# Refining a minibinder against thiamine diphosphokinase

The target is a thiamine diphosphokinase, or possibly one domain of it, from Eubacteriales Family XIII. Incertae Sedis. The site is an exposed strand with neighboring loops and short helical stretches. Every structure and binding outcome here comes from computation, not experiment.

Target sequence: MSKKCLIILSYVDHPSDRLLYQLTEDADYIICADGGQMIARNFNIIPDAVIGDFDSTTIDQRFDCLYITYPSEKDLTDAEASLNHAIEMNCDNITFYGGIGGRLDHMLGNISILSKFTERGITVRFMDDSNYLTMITNGSINLPNSRRYKYFGVVPYDSEAKGVTITGAKYELHNVDMKRTGTLGISNEITGSYARVTVKKGTLLIARSRDTEPQK

Starting 93-residue binder: MAKPKLDIIIKDGGLLVVEVDPDGRTRPSDHVELRAPLSMPIDRIAEYVARFIRRRGLSLDDINSVSVDPDDDGLEEYLRRFLERLRELFRRR

Here is the predicted structure of the unmutated complex.
Amino acid sequence: MSKKCLIILSYVDHPSDRLLYQLTEDADYIICADGGQMIARNFNIIPDAVIGDFDSTTIDQRFDCLYITYPSEKDLTDAEASLNHAIEMNCDNITFYGGIGGRLDHMLGNISILSKFTERGITVRFMDDSNYLTMITNGSINLPNSRRYKYFGVVPYDSEAKGVTITGAKYELHNVDMKRTGTLGISNEITGSYARVTVKKGTLLIARSRDTEPQK
Amino acid sequence: MAKPKLDIIIKDGGLLVVEVDPDGRTRPSDHVELRAPLSMPIDRIAEYVARFIRRRGLSLDDINSVSVDPDDDGLEEYLRRFLERLRELFRRR
């Protein structure tokens, strides 16, 4: 049986209750990475664990849950440290809430996390109210239609991806080789209940998104 | 190159696992590696601690000390029961 983990990160663009509550309801285990505990507190979500660099007896222990410290000298982001804990708890389906946008170097690091753990057969995705990011290697994924994310894009992670097929979408592909220097796979839309994306050889970065609306 | 040692401490309503020097001497930079609240079921705390110890390549022989601060007969008995549970988890695989 798949065990699902939600990891709440410290950076979340315009967090709101609807998506976050759906994710918490779906999760078997909830982790807050450092500042993500503030988001959990603001939305009255109680995590199973908080991961960060703290003194065990002081100000950041507001939840009645497990607190884990990772040494600050390691080359680990809070996201990777939290994911390692999730794996130790036998989770194989990981959703990060946040980690998209903000500091670009953190976001690029999160894409590296997708690559690293997808190779281990662990399902990983990053989500917020406007964006969704995941990865597949030599396989297929079904993308359920969603009013939250109007668009989806498919981009090779390496220099190219071979045998890409997209069905159930406005712009379908049938066994096409895609180069990363092209923009063939962006600005797509799901037309029915779901789209299906398949790659025969290679790794695809799959993004889902919505238009940002102007200020009222 | 000696392996690190662990102290297990019950303090301030929590069970703490602290990494200490291989000879067990306290250093100013010692950090709590794991803290579990005592409100959590004792079996769950033991499972977390066992996983933590194993993931670091350690064993129960790497536990340097166990203590309760401040002294409390009820918490001493709690610690004894926790250690029994922890030992059981290491006998299983």
């Amino acid at each position: 049986m798949s065990k699902k983990c939600l990891i709440i990160l410290s950076y979340v663009d315009h967090p709101s209750d609807r998506l976050l509550y759906q994710l918490t309801e779906d999760a078997d285990y909830i982790i807050c990475a450092d500042g993500g505990q503030m988001i959990a507190r603001n939305f009255n979500i109680i995590p199973d664990a908080v991961i960060g660099d703290f003194d065990s007896t002081t100000i950041d222990q507001r939840f009645d849950c497990l607190y884990i410290t990772y040494p600050s000298e390691k080359d680990l982001t809070d996201a990777e440290a939290s994911l390692n804990h999730a794996i130790e708890m036998n989770c194989d389906n990981i959703t990060f809430y946040g980690g998209i946008g903000g500091r670009l170097d953190h976001m690029l690091g999160n894409i590296s996390i997708l690559s690293k753990f997808t190779e281990r057969g662990i399902t990983v995705r990053f989500m917020d109210d406007s964006n969704y990011l995941t990865m597949i290697t030599n396989g297929s994924i079904n993308l359920p239609n969603s009013r939250r994310y109007k668009y989806f894009g498919v981009v090779p992670y390496d220099s190219e991806a071979k045998g890409v097929t997209i069905t159930g979408a406005k712009y379908e592909l049938h066994n096409v080789d895609m180069k990363r220097t092209g923009t063939l796979g962006i600005s797509n839309e799901i037309t029915g209940s779901y789209a299906r994306v398949t790659v025969k050889k290679g790794t695809l970065l799959i993004a889902r998104s919505r238009d940002t609306e102007p200020q009222k | 190159m000696a392996k690190p040692k662990l102290d297990i401490i019950i303090k301030d309503g929590g069970l703490l696992v602290v990494e200490v020097d291989p000879d067990g001497r306290t250093r100013p930079s010692d950090h709590v590696e794991l803290r579990a609240p005592l409100s959590m079921p004792i079996d769950r705390i033991a499972e977390y601690v066992a996983r933590f110890i194993r993931r670091r390549g350690l064993s129960l022989d790497d536990i340097n000390s166990v203590s309760v601060d401040p002294d409390d007969d009820g918490l001493e008995e709690y610690l004894r029961r926790f250690l029994e549970r922890l030992r059981e988890l290491f006998r299983r695989r």

The binder lays its third strand alongside the target's, with the backbones of binder Glu33 and Arg35 hydrogen-bonding to target Thr69 and Tyr67. Its first helix reaches target Leu66, Glu88 and Met89. Each step makes replacements in the running best, initially this design.

## Step 1: tyrosine in place of Glu33, phenylalanine in place of Arg56

Binder Glu33 pairs with target Thr69, which Arg56, on the first helix, only grazes. The combination is worth a look, because it improves predicted binding.

Tyr33 keeps the pairing and adds a backbone hydrogen bond to Thr69. Phe56 rests against target Tyr70 and Pro71, rings that plausibly suit an aromatic partner. Binder Val32 also gains a backbone bond with target Phe54, while Ser39 loses its bond to target Asp64. The replacements share the credit, and both carry forward.

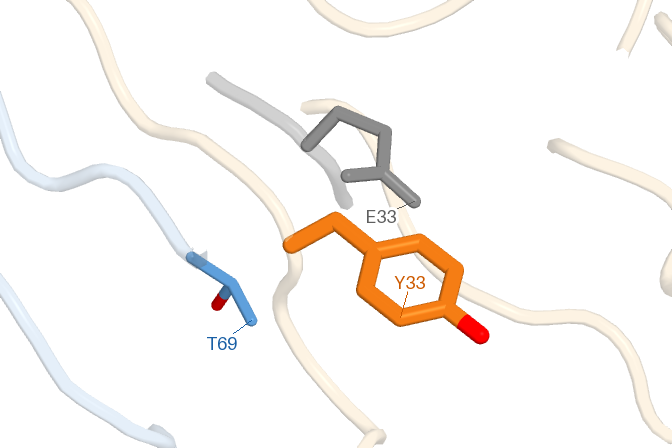
Tyrosine in place of Glu33 beside target Thr69, with the old side chain gray, the new one orange and target residues blue. Each close-up shows one of several predicted models, with close polar atoms joined by dashes; a bond that most other predictions lack is treated as absent in the text.

## Step 2: isoleucine in place of Arg35

Besides pairing with target Tyr67, binder Arg35 touches target Ile59 and forms a salt bridge with Asp64, but lies against the similarly charged Arg62. Seemingly, the isoleucine variant's predicted affinity is higher than that of the running best.

Ile35 keeps the pairing and nestles against Arg62 and Tyr67. Relief from repulsion, together with a branched side chain suited to strands, probably outweighs the lost salt bridge. Ile35 stays.

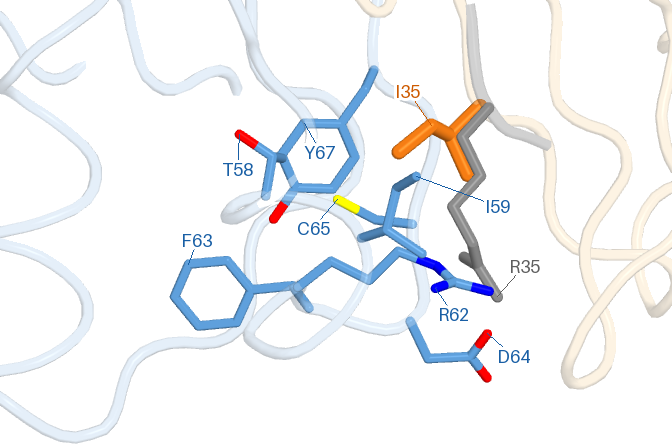
Isoleucine in place of Arg35, with target Ile59, Arg62, Asp64 and Tyr67.

## Step 3: asparagine in place of Gly14

Gly14, on the binder's second strand, brushes target Arg62. Under this replacement, computed affinity goes down.

Asn14 hydrogen-bonds to Arg62, but binder Asp12 loses its own bond there, Leu16 leaves target Ile59, and Val32 loses its backbone bond with target Phe54. The new bond apparently costs more than it brings, so Gly14 remains.

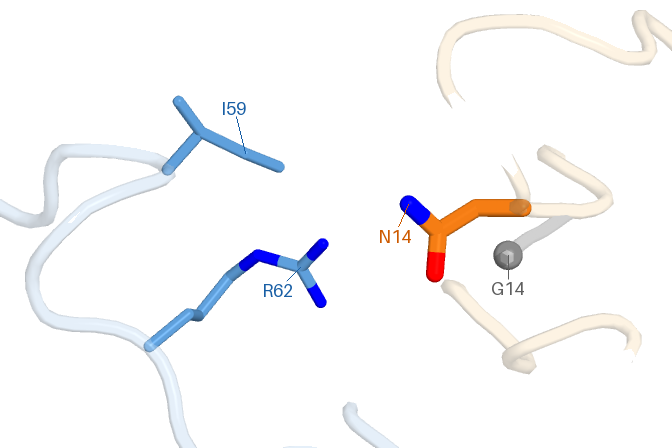
Asparagine in place of Gly14, near target Ile59 and Arg62.

## Step 4: phenylalanine in place of His31, leucine in place of Val32

In the loop before the binder's pairing strand, His31 skims target Phe54, while Val32 bonds to that residue's backbone and contacts Phe54, Asp55 and Ile59. This pair merits a look, because it severely impairs predicted binding.

Phe31 leans on target Thr69. Leu32 keeps valine's packing partners but trades the Phe54 backbone bond for one to Thr69, and the binder's helix loses contacts with target Tyr70 and Pro71. The added bulk may displace the loop, though either replacement could be responsible. Neither is kept.

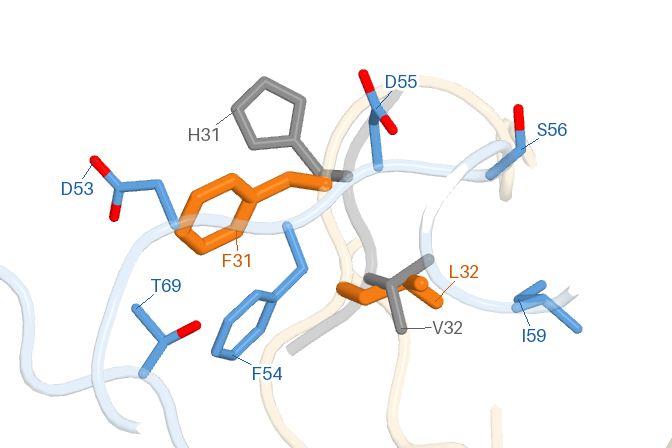
Phenylalanine in place of His31 and leucine in place of Val32, with target Phe54, Asp55, Ile59 and Thr69.

## Step 5: isoleucine in place of Tyr33

Binder Tyr33 both hydrogen-bonds to target Thr69 and lies against it. The isoleucine variant's modelled affinity appears lower than that of the running best.

Ile33 retains only the strand pairing, and neighboring Val32 loses its Phe54 backbone bond and Asp55 contact on the target. Hydrophobicity alone seems insufficient here, and Tyr33 stays.

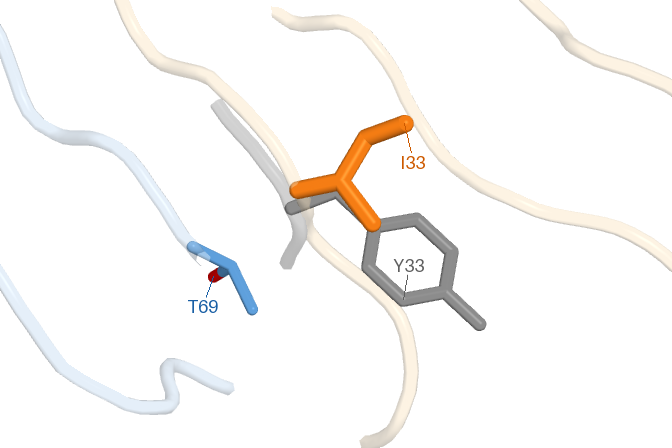
Isoleucine in place of Tyr33, beside target Thr69.

## Step 6: asparagine in place of Tyr48, phenylalanine in place of Arg51

On the binder's first helix, Tyr48 spans target Leu66 and Met89, while Arg51 has marginal contact with target Glu88. Under these replacements, predicted affinity falls.

Asn48 reaches only Leu66, although Phe51 meets Glu88 and Met89. Binder Val32 again loses its bond with target Phe54. A small polar residue may cover this greasy patch poorly, or removing a positive charge near Glu88 may hurt. Both are dropped.

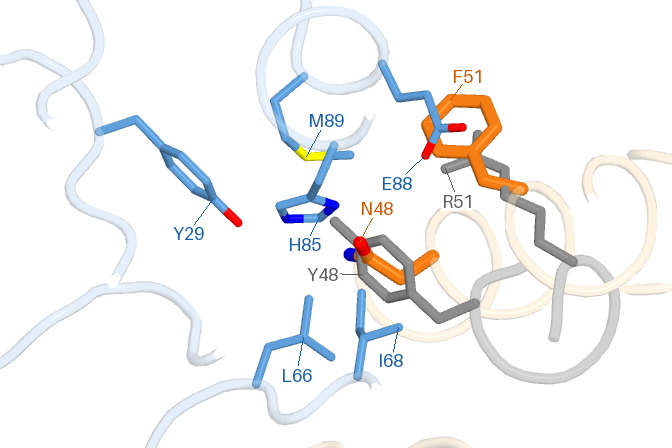
Asparagine in place of Tyr48 and phenylalanine in place of Arg51, near target Leu66, Glu88 and Met89.

## Step 7: glutamate in place of Asp12, phenylalanine in place of Val32 and of Ala36

Binder Asp12 makes a backbone hydrogen bond to target Arg62, Val32 holds the target's Phe54 loop, and Ala36 grazes target Leu66. The trio deserves a look, because it sharply weakens predicted binding.

Glu12 has no lasting contact, while Phe36 rests on Leu66. Phe32 touches target Asp55, Ser56 and Ile59 but, like leucine, swaps the Phe54 backbone bond for one to Thr69. Position 32 may have little room, although neither step isolates it. None is kept.

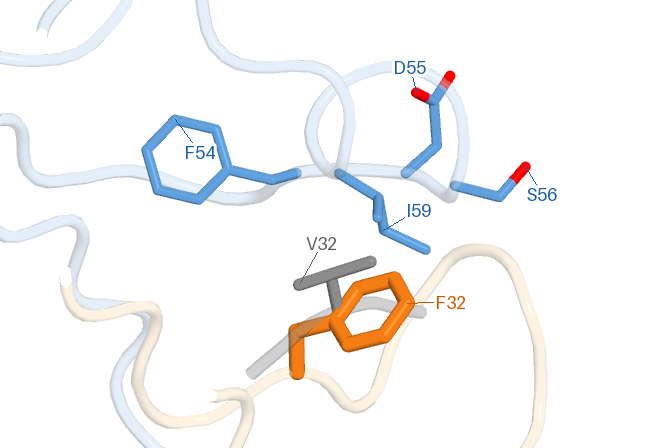
Phenylalanine in place of Val32, with target Phe54, Asp55, Ser56 and Ile59.

## Step 8: valine in place of Leu6, lysine in place of Arg44, histidine in place of Tyr48

Binder Leu6, on the first strand, makes no persistent target contact. Arg44 brushes target Met89, and Tyr48 covers target Leu66 and Met89. Compared with the running best, this variant seemingly has higher predicted affinity.

Val6 and Lys44 stay clear of the target. His48, unlike asparagine, keeps both of tyrosine's partners, suggesting that a smaller ring suffices. Binder Asp30 gains a backbone bond with target Ser56. No single replacement can be credited, and all three carry forward.

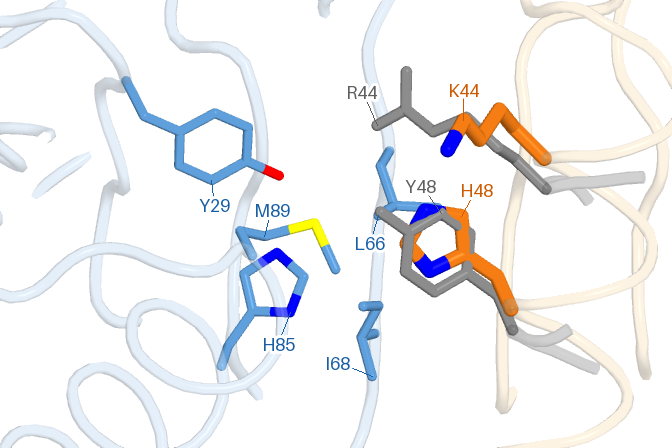
Histidine in place of Tyr48 and lysine in place of Arg44, near target Leu66 and Met89.

## Step 9: tyrosine in place of Leu75

Leu75, on the binder's second helix, lies outside the interface. With tyrosine there, expected affinity goes down.

Tyr75 also misses the target, yet the binder's backbone bonds with target Phe54 and Ser56 disappear. A shift within the fold is possible, but direct contacts offer no explanation. Leu75 remains.

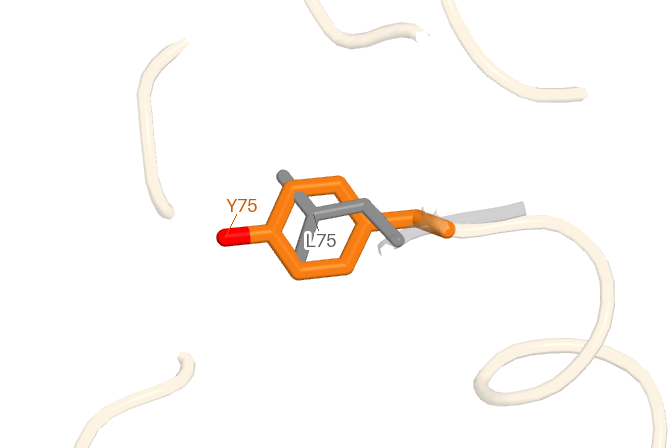
Tyrosine in place of Leu75, with no target residue close enough to draw.

## Step 10: asparagine in place of Gly14, leucine in place of His31

Binder Gly14 still skims target Arg62, and His31 now hydrogen-bonds to target Asp53. The pair is worth a look, because it impairs modelled binding.

Asn14 again bonds to Arg62, while Leu31 cannot bond to Asp53 and only grazes target Phe54. Losing that polar link may hurt, but asparagine was already unfavorable alone, so leucine's share is uncertain. Both are discarded.

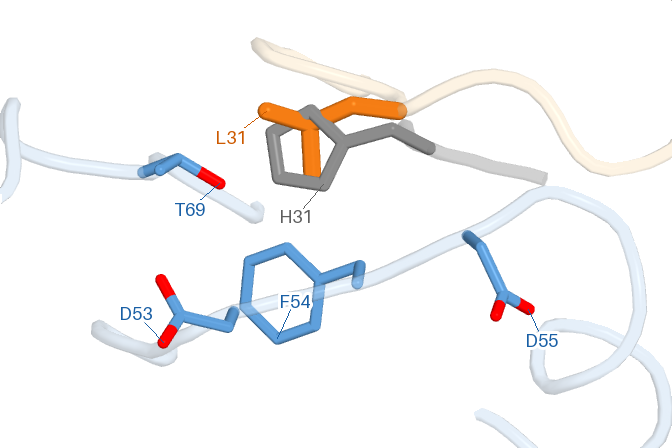
Leucine in place of His31, with target Asp53, Phe54, Asp55 and Thr69.

## Step 11: serine in place of Phe52

Phe52, on the binder's first helix, makes no lasting target contact. The serine variant's predicted affinity appears higher than that of the running best.

Ser52 makes none either. However, binder Lys11 and Asp12 settle against target Ile59, and Ile35 reaches target Thr58, while the Ser56 bond and Tyr33's extra bond to target Thr69 lapse. The benefit is presumably indirect, perhaps because less bulk lets the binder reseat. Ser52 carries forward.

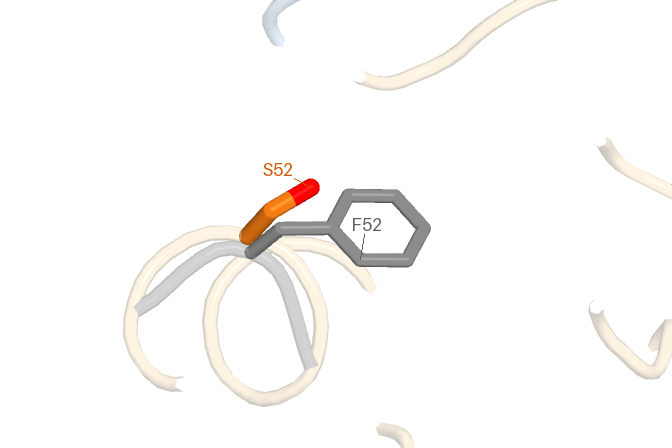
Serine in place of Phe52, with no target residue near enough to show.

## Step 12: proline in place of Val32, glutamate in place of Tyr33, arginine in place of Ile35

These binder residues make backbone bonds with target Phe54, Thr69 and Tyr67, respectively. Under the combined replacements, predicted affinity plunges.

The variant has no reliable modelled placement, so its contacts are unknown. Proline lacks a backbone amide hydrogen and could disrupt the bonding, while the other replacements undo changes from favorable steps. None is kept.

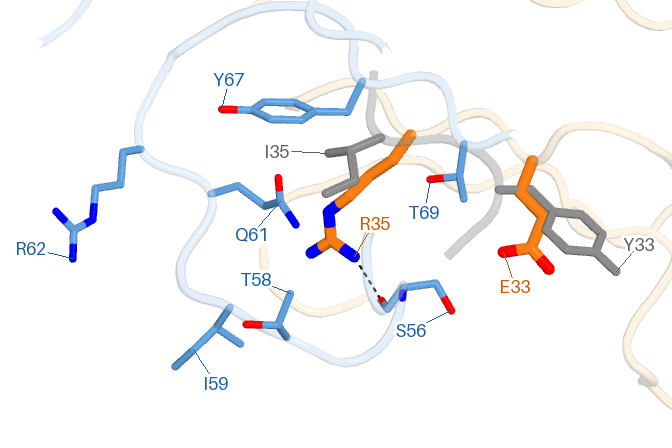
Arginine in place of Ile35 and glutamate in place of Tyr33, near target Arg62, Tyr67 and Thr69.

## Step 13: glutamate in place of Ser39

Ser39, in the loop after the binder's pairing strand, lightly touches target Asp64. Glutamate here merits a look, because it weakens predicted binding.

Glu39 brings a negative charge close to Asp64, and the newly gained contacts with target Thr58 and Ile59 vanish. Repulsion is the likely cause, and Ser39 stays.

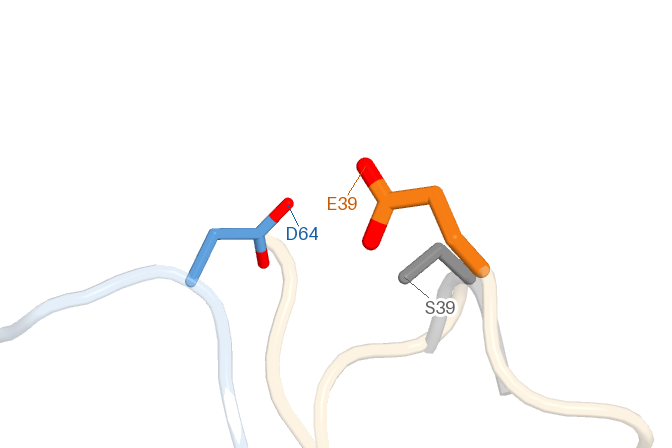
Glutamate in place of Ser39, beside target Asp64.

## Step 14: leucine in place of Asp30, phenylalanine in place of Leu34, tryptophan in place of Phe56

Binder Asp30 skims target Phe54 through Ser56, Leu34 meets target Ile68, and Phe56 covers target Thr69, Tyr70 and Pro71. This variant's computed affinity seems lower than that of the running best.

Leu30 only brushes target Asp55. Phe34 adds target Leu66, and Trp56 adds a hydrogen bond to Thr69's backbone, but the recent Thr58 and Ile59 contacts disappear. Larger side chains may improve local contact while shifting the binder overall. All three are dropped.

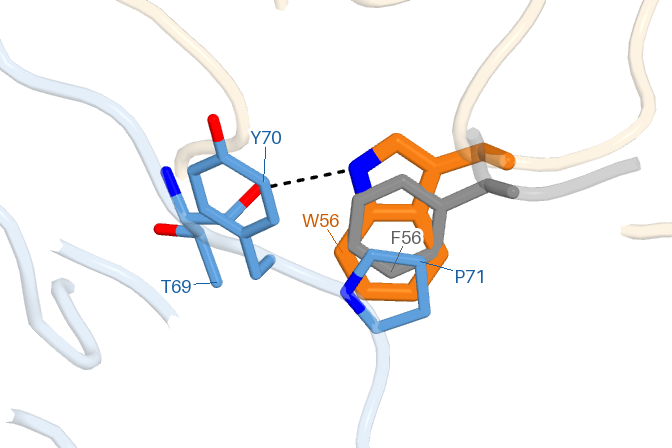
Tryptophan in place of Phe56, against target Thr69, Tyr70 and Pro71.

## Step 15: serine in place of Asp30

Binder Asp30 has only glancing contact with target Phe54, Asp55 and Ser56. Under this replacement, predicted affinity holds roughly steady.

Ser30 is similarly peripheral, which may explain the tolerance. Binder Pro28 gains a backbone bond with Ser56, while Ile35 loses target Thr58. The running best keeps Asp30.

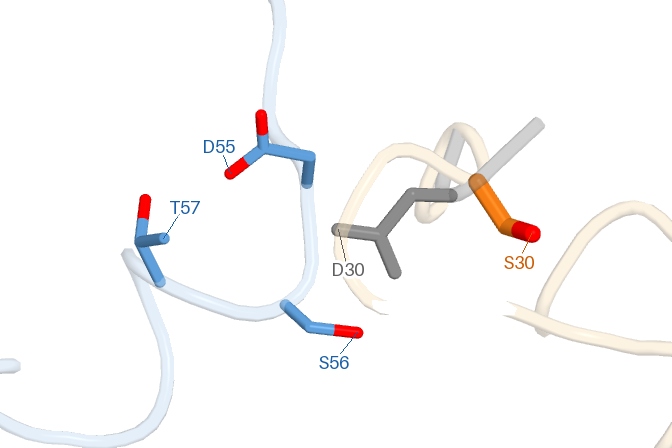
Serine in place of Asp30, near target Asp55, Ser56 and Thr57.

## Step 16: glycine in place of Pro37 and of Ser39

Binder Pro37 ends the pairing strand against target Asp64, Cys65 and Leu66, and Ser39 grazes Asp64. This pair is worth a look, because it greatly impairs predicted binding.

No dependable bound arrangement emerges. The glycines probably remove proline's contact surface and loosen the backbone, though their effects cannot be separated. Neither is kept.

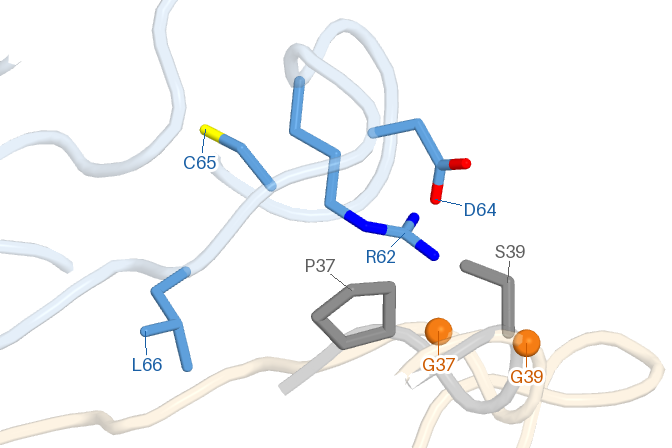
Glycine in place of Pro37 and of Ser39, laid onto the earlier design's pose beside target Arg62, Asp64, Cys65 and Leu66.

## The resulting design

The overall best comes from step 11 and carries Val6, Tyr33, Ile35, Lys44, His48, Ser52 and Phe56. Its predicted binding is far better than the starting design's, and its interface is modelled with confidence.

Final sequence: MAKPKVDIIIKDGGLLVVEVDPDGRTRPSDHVYLIAPLSMPIDKIAEHVARSIRRFGLSLDDINSVSVDPDDDGLEEYLRRFLERLRELFRRR

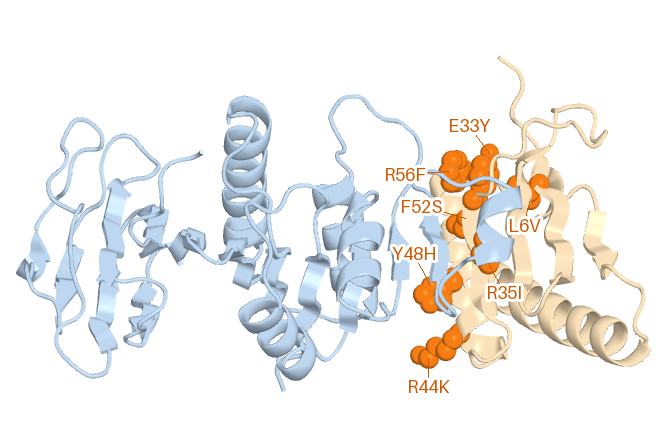
The whole final complex, with the target pale blue, the binder pale orange and side chains that differ from the start as orange spheres.

## What this target wants from a binder

The predictions favor a strand paired with target Tyr67 and Thr69, with tyrosine at binder position 33 and an uncharged, branched residue at 35. Compact Val32 holds the backbone of target Phe54, His31 bonds to target Asp53, Leu34 meets target Ile68, and rigid Pro37 covers target Asp64 through Leu66.

Around that strand, they favor rings at binder position 48, over target Leu66 and Met89, and at 56, over target Tyr70 and Pro71. Binder Arg55 supplies a salt bridge to target Glu88, while Lys11, Asp12 and Leu16 gather around target Ile59. Away from the interface, serine is preferred to phenylalanine at 52, and leucine to tyrosine at 75.

The predictions disfavor arginine at binder position 35 beside target Arg62, glutamate at 39 beside target Asp64, and asparagine at 14. Combined replacements also caution against bulk or proline at 32 and glycines at the strand's end. An added contact is not favored when it comes at the expense of the existing backbone bonds and packing.